# Substitutions in a nanobody against a STAS/SEC14 domain protein

The target is a STAS/SEC14 domain-containing protein from Flavobacteriaceae.

Target sequence: MTNRSTSHYNLIFFDSFVIAEAHENSVVTPEVVNENLKLVFDHFNGKEFTLISHRKYNYSLDLNVYTLKLIKKLRGIAIVSTDSGMKEKAALEQLAFHGSFAFFENLEDAKRWAGSMVTSKA

Starting nanobody, numbered sequentially along its chain: QVQLQQSGGGLVQAGGSLRLSCAASGRTLSRLSVGWFRQAPGKEREFVGGIGRGGSGWTYADSVRGRFTISRDDAKATVYLQMNSLKPEDTAVYYCATTDDLALFEYEDAYEIWGQGTQVTVSS

The predicted pose of the binder on its target:
Amino acid sequence: MTNRSTSHYNLIFFDSFVIAEAHENSVVTPEVVNENLKLVFDHFNGKEFTLISHRKYNYSLDLNVYTLKLIKKLRGIAIVSTDSGMKEKAALEQLAFHGSFAFFENLEDAKRWAGSMVTSKA
Amino acid sequence: QVQLQQSGGGLVQAGGSLRLSCAASGRTLSRLSVGWFRQAPGKEREFVGGIGRGGSGWTYADSVRGRFTISRDDAKATVYLQMNSLKPEDTAVYYCATTDDLALFEYEDAYEIWGQGTQVTVSS
């Protein structure tokens, strides 16, 4: 487990997935997402992984992030939130993403899902 | 021990809708995650989508996202698969299954109790 903090995210790296947590009150633009995805893809260096978006706070996301080239390289995304507004927004995000997509209220469930996706591929 | 009874299904033209039901007997579904699978003729069974215990999560296979929706009615001990914008490729036997695991697994080995299967046929 390796931690990295950027201006907009905490990134927590595991062997087959990364947990990205936006800082409180961050406005997550496509440019911010692209910069952080470069770091993530550099970290994994060609190894397969899943992205977990852990939304602990109010989270504003421009849906145009789903047009980014690096987003289209992601195998899967899990959204983690206990907020009912985030649950509804995740359903809209699913429609914009072509990879595996899941929503969870519990971070540990998302970690197990993310891990099983890479293991089953092998 | 829970037993699953499936209903719904049948023949529908492409572009149509169907709703499948998966009703539990013997105990409640509220503590169980439910997965839907399908098997087309001559193909391996594949995951369609899942809904977490108490409605705590969801996931859908890429081939059905945006068209299929899973819902649960714990008071009736029933889970539904709403299928919209049906395509001939959706023709298959559909199965519901349950697990008491906390995560939504896309692999049939994670599921312990299975329904009997419901045929869905989509004509062009």

Every structure and binding outcome here comes from computation, not from experiment.

Candidate 1. The first substitution puts histidine in place of Tyr107, in the binder's CDR3 loop. The tyrosine lies against Ser116 and Ser120 on a target helix, hydrogen bonding to Ser120 and to the backbone of Ser116. With this substitution, affinity for the target will probably increase. The smaller histidine only grazes Ser116 and makes neither hydrogen bond, so the contacts do not explain the gain. His107 is carried into the template, the best design so far, from which each new candidate is made and against which it is judged.

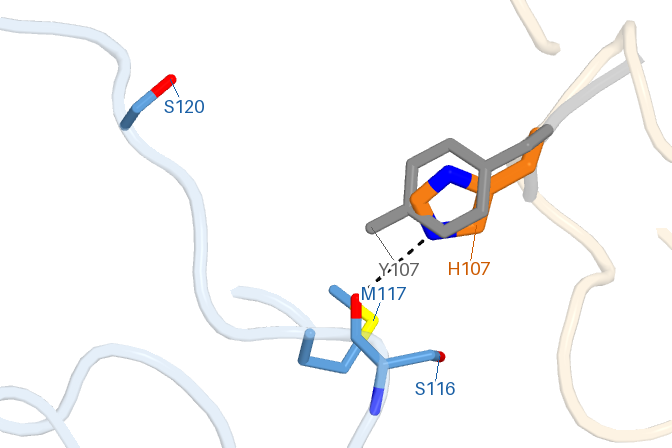
Histidine (orange) in place of the binder's Tyr107 (gray), with target residues Ser116, Met117 and Ser120 in blue. The close-ups each come from a single predicted structure, whose polar contacts are dashed; some don't hold up in repeat predictions, and the text doesn't count them.

Candidate 2. Arginine goes in place of Ser56 in the binder's CDR2, where the serine shares a backbone-to-backbone hydrogen bond with Glu105 in a target loop. For the Arg56 variant, predicted binding deteriorates. Arginine keeps that bond and also rests against Glu105, but no salt bridge appears despite their opposite charges. The long side chain may cost more to accommodate than the contact repays. The template keeps Ser56.

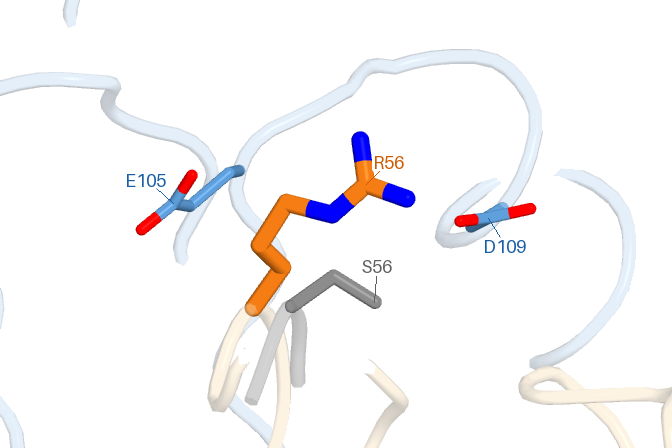
Arginine in place of the binder's Ser56, with target residues Glu105 and Asp109.

Candidate 3. This candidate has arginine in place of the binder's His107, which makes only glancing contact with target Ser116. According to the prediction, the substitution makes the binder better at holding the target. Arg107 has no lasting contact with the target, so again no direct interaction accounts for the result. One possibility is that histidine and arginine suit the binder's own acid-rich CDR3 better than tyrosine does. Arg107 joins the template.

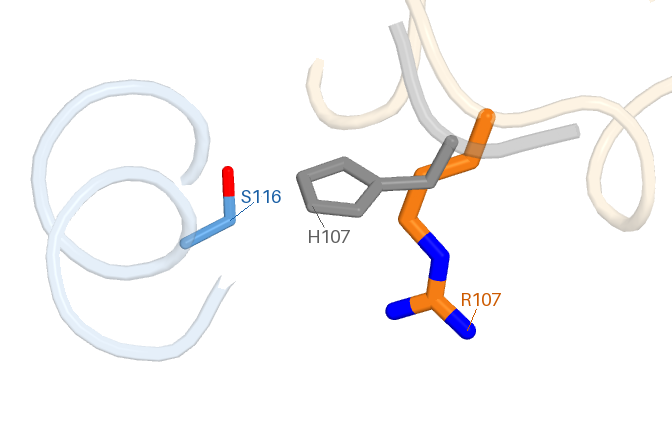
Arginine in place of the binder's His107, with target residue Ser116.

Candidate 4. Glutamine goes in place of Ala103, a CDR3 residue that sits against Arg112 on the target helix. Under this substitution, the computed affinity moves sharply downward. Gln103 lies against target Phe104 and Asp109 and no longer against Arg112. A likely reading is that the space fits a methyl group, and a longer, polar side chain has to settle elsewhere at some cost to the loop. Ala103 stays.

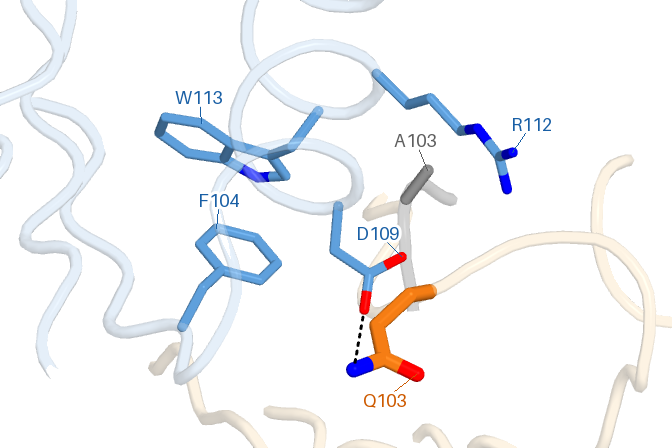
Glutamine in place of the binder's Ala103, with target residues Phe104, Asp109, Arg112 and Trp113.

Candidate 5. Here isoleucine in place of Phe105 is examined, at a CDR3 position that leans on Phe104 in a target strand. Predicted binding is greatly diminished by it. Ile105 finds no stable contact with the target. Isoleucine is hydrophobic too, but it is shorter and branched, and it probably cannot reproduce the reach and flat face of the ring. The template retains Phe105.

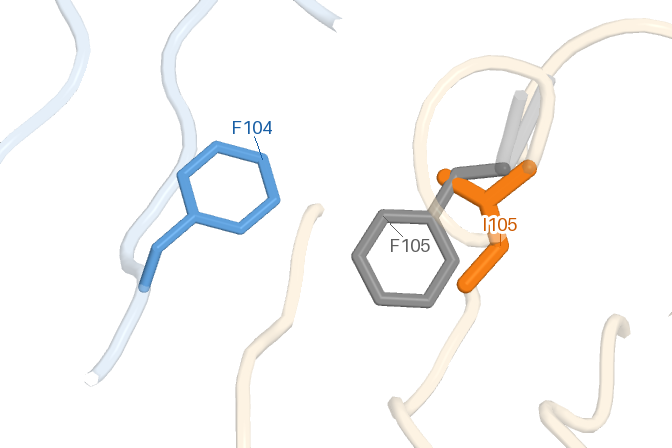
Isoleucine in place of the binder's Phe105, with target residue Phe104.

Candidate 6. Leucine is tried in place of the binder's Phe105, again replacing the ring that meets target Phe104. With leucine here, affinity will probably decrease a great deal. The modelled complex has no reliable arrangement, so there are no new contacts to read. Leucine branches farther from the backbone than isoleucine, which suggests that the trouble with both is the missing ring more than the position of the branch. The template is unchanged.

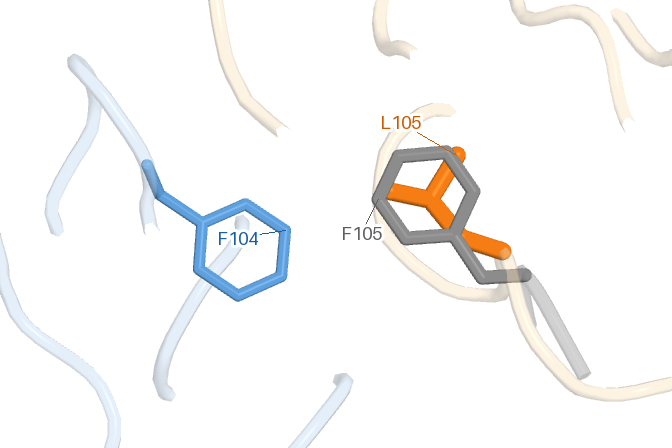
Leucine in place of the binder's Phe105, with target residue Phe104.

Candidate 7. Threonine goes in place of the binder's Ser56, which in the present template both touches target Glu105 and shares a backbone hydrogen bond with it. For the Thr56 variant, binding is expected to deteriorate. Threonine keeps both interactions, so the contacts offer no explanation. Its extra methyl group may restrict the local backbone in a way that serine does not. Ser56 remains.

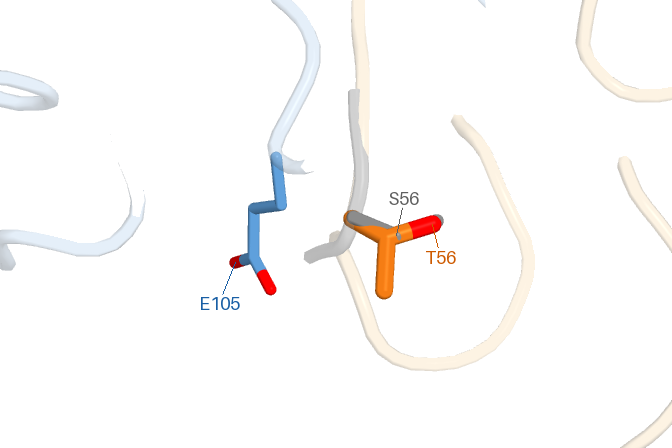
Threonine in place of the binder's Ser56, with target residue Glu105.

Candidate 8. This candidate carries leucine in place of the binder's Ser56, the residue that lies against target Glu105 and bonds to its backbone. According to the prediction, leucine makes the binder much worse at holding the target. The binder can no longer be placed with confidence. A bulky nonpolar group is plausibly a poor neighbor for a glutamate, and the arginine and threonine results also point to a preference for something small. The template keeps its serine.

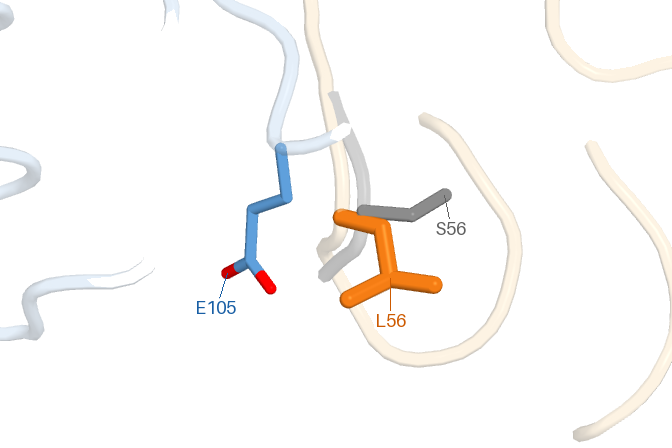
Leucine in place of the binder's Ser56, with target residue Glu105.

Candidate 9. Arginine goes in place of the binder's Phe105, the partner of target Phe104. Under this substitution, the modelled affinity moves steeply downward. No dependable bound structure emerges. Arginine has ample length, but it is flexible and charged, and so is probably a poor stand-in for a nonpolar ring beside another phenylalanine. Phe105 is kept.

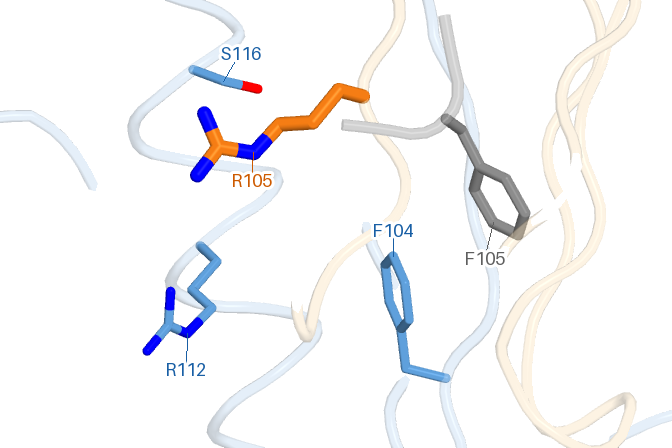
Arginine in place of the binder's Phe105, with target residues Phe104, Arg112 and Ser116.

Candidate 10. Here valine in place of Thr59 is examined. This CDR2 threonine hydrogen bonds to the backbone of Phe101 and rests on Ala102, both in the target strand. Computed binding is strongly diminished by the substitution. Val59 still touches Ala102, but the hydrogen bond is gone. Elsewhere, the binder's Arg65 trades a bond to the backbone of target Gly99 for one to that of Leu95, its Glu106 loses a bond to target Trp113, and its Phe105 gains contact with target Ser116. Valine is nearly threonine's shape, with a methyl replacing the hydroxyl, so that hydroxyl probably helps hold the binder in register. Thr59 stays.

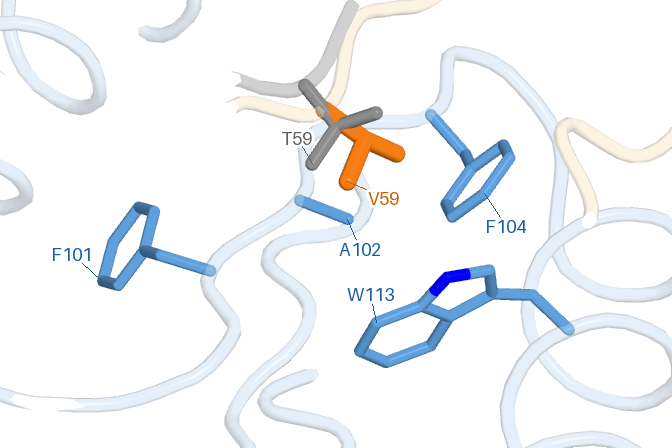
Valine in place of the binder's Thr59, with target residues Phe101, Ala102, Phe104 and Trp113.

Candidate 11. Tryptophan goes in place of Gly55 in CDR2, whose backbone hydrogen bonds to Lys87 on a target helix. With this substitution, affinity will probably fall a long way. The prediction settles on no trustworthy placement for the binder. Glycine takes little room and allows backbone angles that other residues resist, so tryptophan may either collide with its surroundings or reshape the loop. The template retains Gly55.

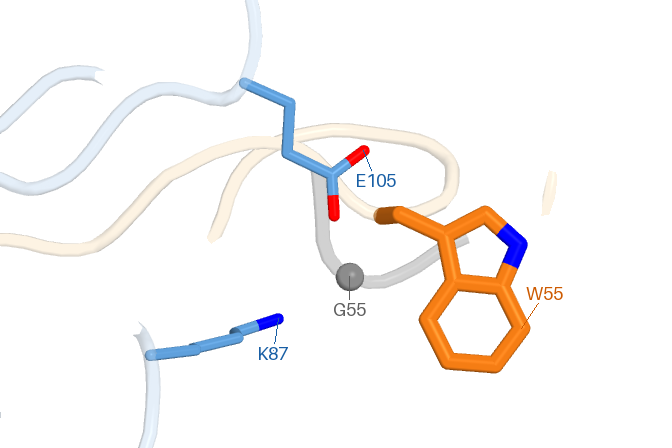
Tryptophan in place of the binder's Gly55, with target residues Lys87 and Glu105.

Candidate 12. Valine is tried in place of the binder's Ala103, which nestles against target Arg112. For the Val103 variant, predicted binding deteriorates severely. The bound arrangement is too uncertain to show new contacts. Since polar glutamine and nonpolar valine both fare badly here, size is a likelier cause than polarity. Ala103 remains in the template.

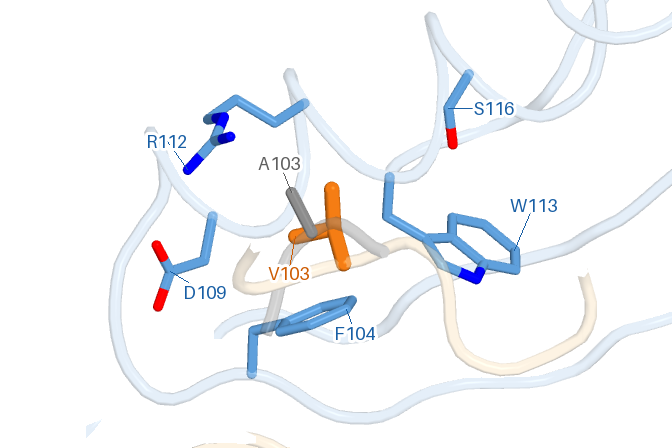
Valine in place of the binder's Ala103, with target residues Phe104, Asp109, Arg112, Trp113 and Ser116.

Candidate 13. This candidate has alanine in place of Gly57, a CDR2 residue that only brushes Phe103 and Phe104 of the target strand. According to the prediction, alanine makes the binder better at holding the target. Ala57 now sits against Phe104, and the backbone of the binder's Ala103 gains a hydrogen bond to target Ser116. The added methyl probably fills a small gap beside the aromatic residue, and it may also steady the backbone. Ala57 joins Arg107 in the template.

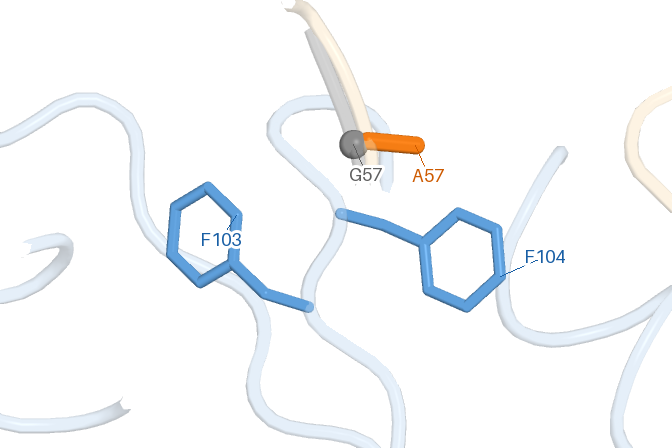
Alanine in place of the binder's Gly57, with target residues Phe103 and Phe104.

Candidate 14. Aspartate goes in place of Ala110, a CDR3 residue with no persistent target contact. Under this substitution, the predicted affinity drops sharply. Asp110 does not engage the target either, but other contacts shift. The binder loses hydrogen bonds from its Ala103 to target Ser116, its Glu106 to target Trp113, and its Arg65 to the backbone of target Gly99. Arg65 bonds instead to target His98, while the binder's Phe105 comes against target Arg112 and Ser116. Another negative charge in an already acidic loop may distort CDR3 and so act on the interface indirectly. Ala110 is kept.

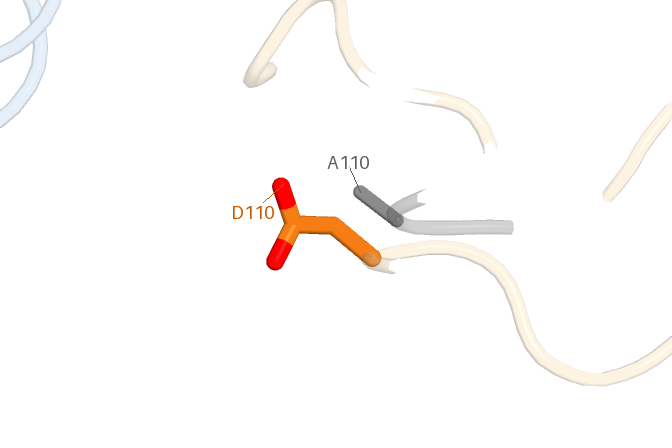
Aspartate in place of the binder's Ala110, with no target residue near enough to be drawn.

Candidate 15. Here proline in place of Glu106 is examined, at a CDR3 position that hydrogen bonds to Trp113 on the target helix. Modelled binding is diminished by it. Pro106 loses that bond and only skims target Ser116 and Met117, and the binder's Ala103 loses its bond to Ser116. Elsewhere, the binder's Trp58 gains contact with target Ala102, and its Tyr60 and Asp62 gain hydrogen bonds to the target backbone at Phe101 and Gly99, respectively. These additions apparently do not make up for a looser hold on the helix, where proline offers no polar side chain and constrains the loop. Glu106 stays.

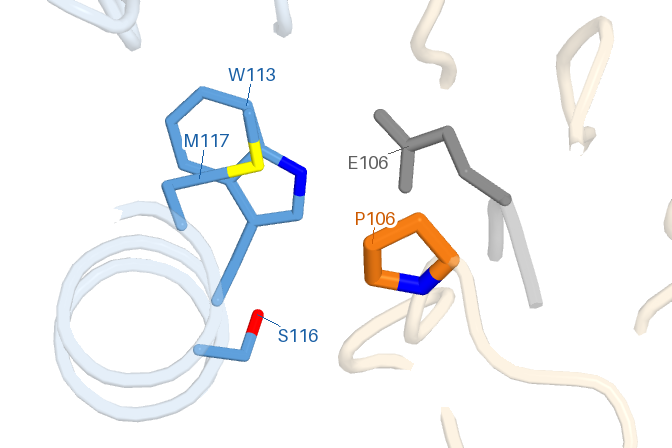
Proline in place of the binder's Glu106, with target residues Trp113, Ser116 and Met117.

Candidate 16. Leucine in place of the binder's Phe105 returns, now on the template containing Ala57, where the ring only lightly touches target Phe104. With this substitution, affinity will probably decrease greatly. Leu105 makes no sustained target contact, and the binder's Ala103 gains contact with target Asp109 while losing its bond to Ser116. So large an effect from so light a contact suggests that the ring also helps shape CDR3. The template keeps Phe105.

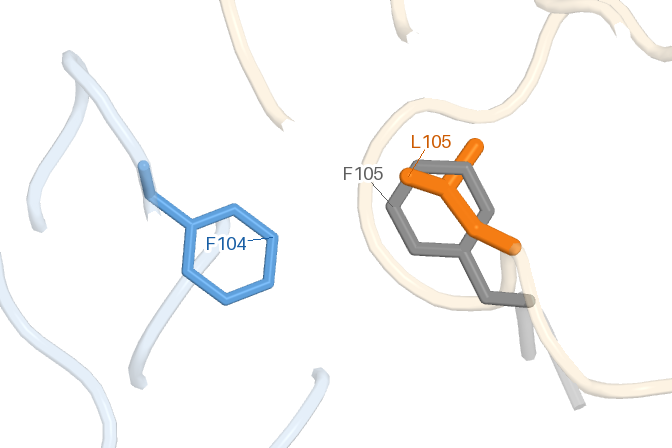
Leucine in place of the binder's Phe105, shown with the target's Phe104.

Candidate 17. Glutamate goes in place of Trp58 in CDR2. The tryptophan lies against Ala90, Ala91 and Gln94 of a target helix and Phe101 and Phe103 of the strand, and its backbone hydrogen bonds with that of Phe103. For the Glu58 variant, binding is predicted to deteriorate drastically. No convincing bound arrangement is found. The broad indole ring covers a mostly nonpolar patch, which a smaller, charged side chain can probably neither fill nor suit. Trp58 remains.

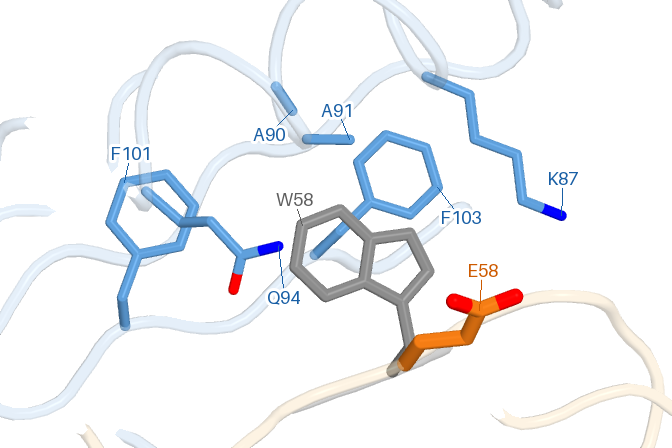
Glutamate in place of the binder's Trp58, laid onto the template's pose, with target residues Lys87, Ala90, Ala91, Gln94, Phe101 and Phe103.

Candidate 18. This candidate puts tyrosine in place of the binder's Phe105, which just grazes target Phe104. According to the prediction, tyrosine makes the binder far worse at holding the target. Tyr105 lies against target Arg112 and Ser116 instead. The binder's Ala103 and Glu106 lose their bonds to target Ser116 and Trp113, and its Arg65 switches from the backbone of target Gly99 to that of Leu95. The added hydroxyl seems to move the ring and disturb its neighbors, so being aromatic is apparently not enough. Phe105 stays.

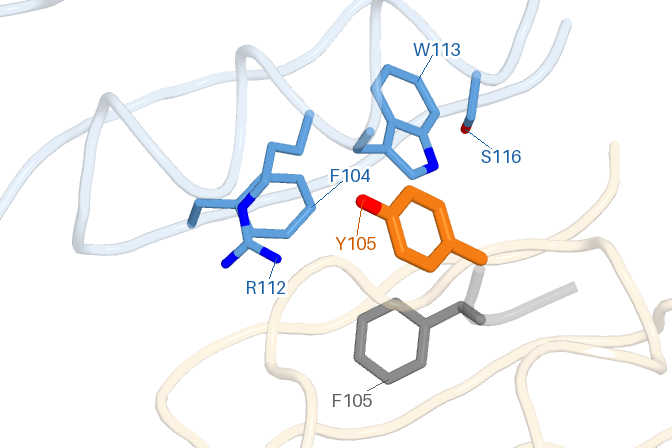
Tyrosine in place of the binder's Phe105, with target residues Phe104, Arg112, Trp113 and Ser116.

The best design overall is candidate 13, with alanine in place of Gly57 and arginine in place of the original Tyr107. It is predicted to bind far better than the starting nanobody, and its interface is modelled with confidence.

Final sequence: QVQLQQSGGGLVQAGGSLRLSCAASGRTLSRLSVGWFRQAPGKEREFVGGIGRGGSAWTYADSVRGRFTISRDDAKATVYLQMNSLKPEDTAVYYCATTDDLALFEREDAYEIWGQGTQVTVSS

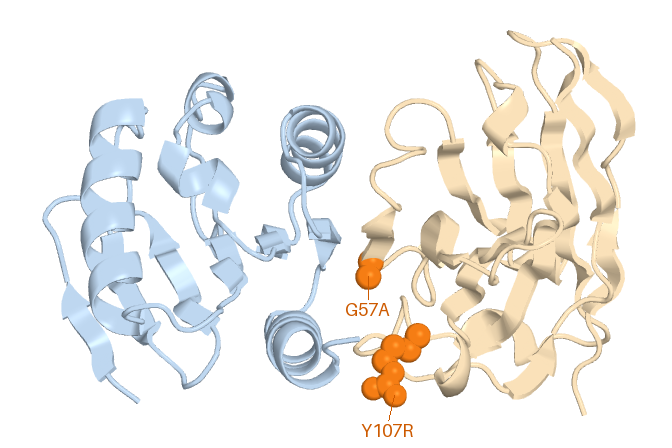
The whole final complex, with the target in pale blue, the binder in pale orange and the side chains that differ from the start as orange spheres.

The predictions favor a binder whose CDR2 fits closely along the target from Phe101 to Glu105. They favor tryptophan at binder position 58 to cover the nonpolar patch between helix and strand, threonine at 59 to bond to the strand's backbone, and alanine at 57 to meet target Phe104. Small residues are preferred just before these, with Gly55 and Ser56 offering their backbones to target Lys87 and Glu105. The framework's Arg65 adds bonds to the target backbone at Phe97 and Gly99, though no substitution tests it.

In CDR3, the predictions favor a small alanine at 103 against target Arg112, glutamate at 106 to bond with target Trp113, and phenylalanine at 105 over every alternative tried. The binder's Asp101 forms a salt bridge with target Arg112 and its Leu102 rests on target Asp109, both also untested. At binder position 107, arginine is preferred to histidine and histidine to tyrosine, with no need for direct contact. The changes to avoid in the binder, as far as these predictions go, are added bulk at 55, 56 or 103, an acidic residue at 58 or 110, loss of the hydroxyl at 59, replacement of Phe105, and proline at 106.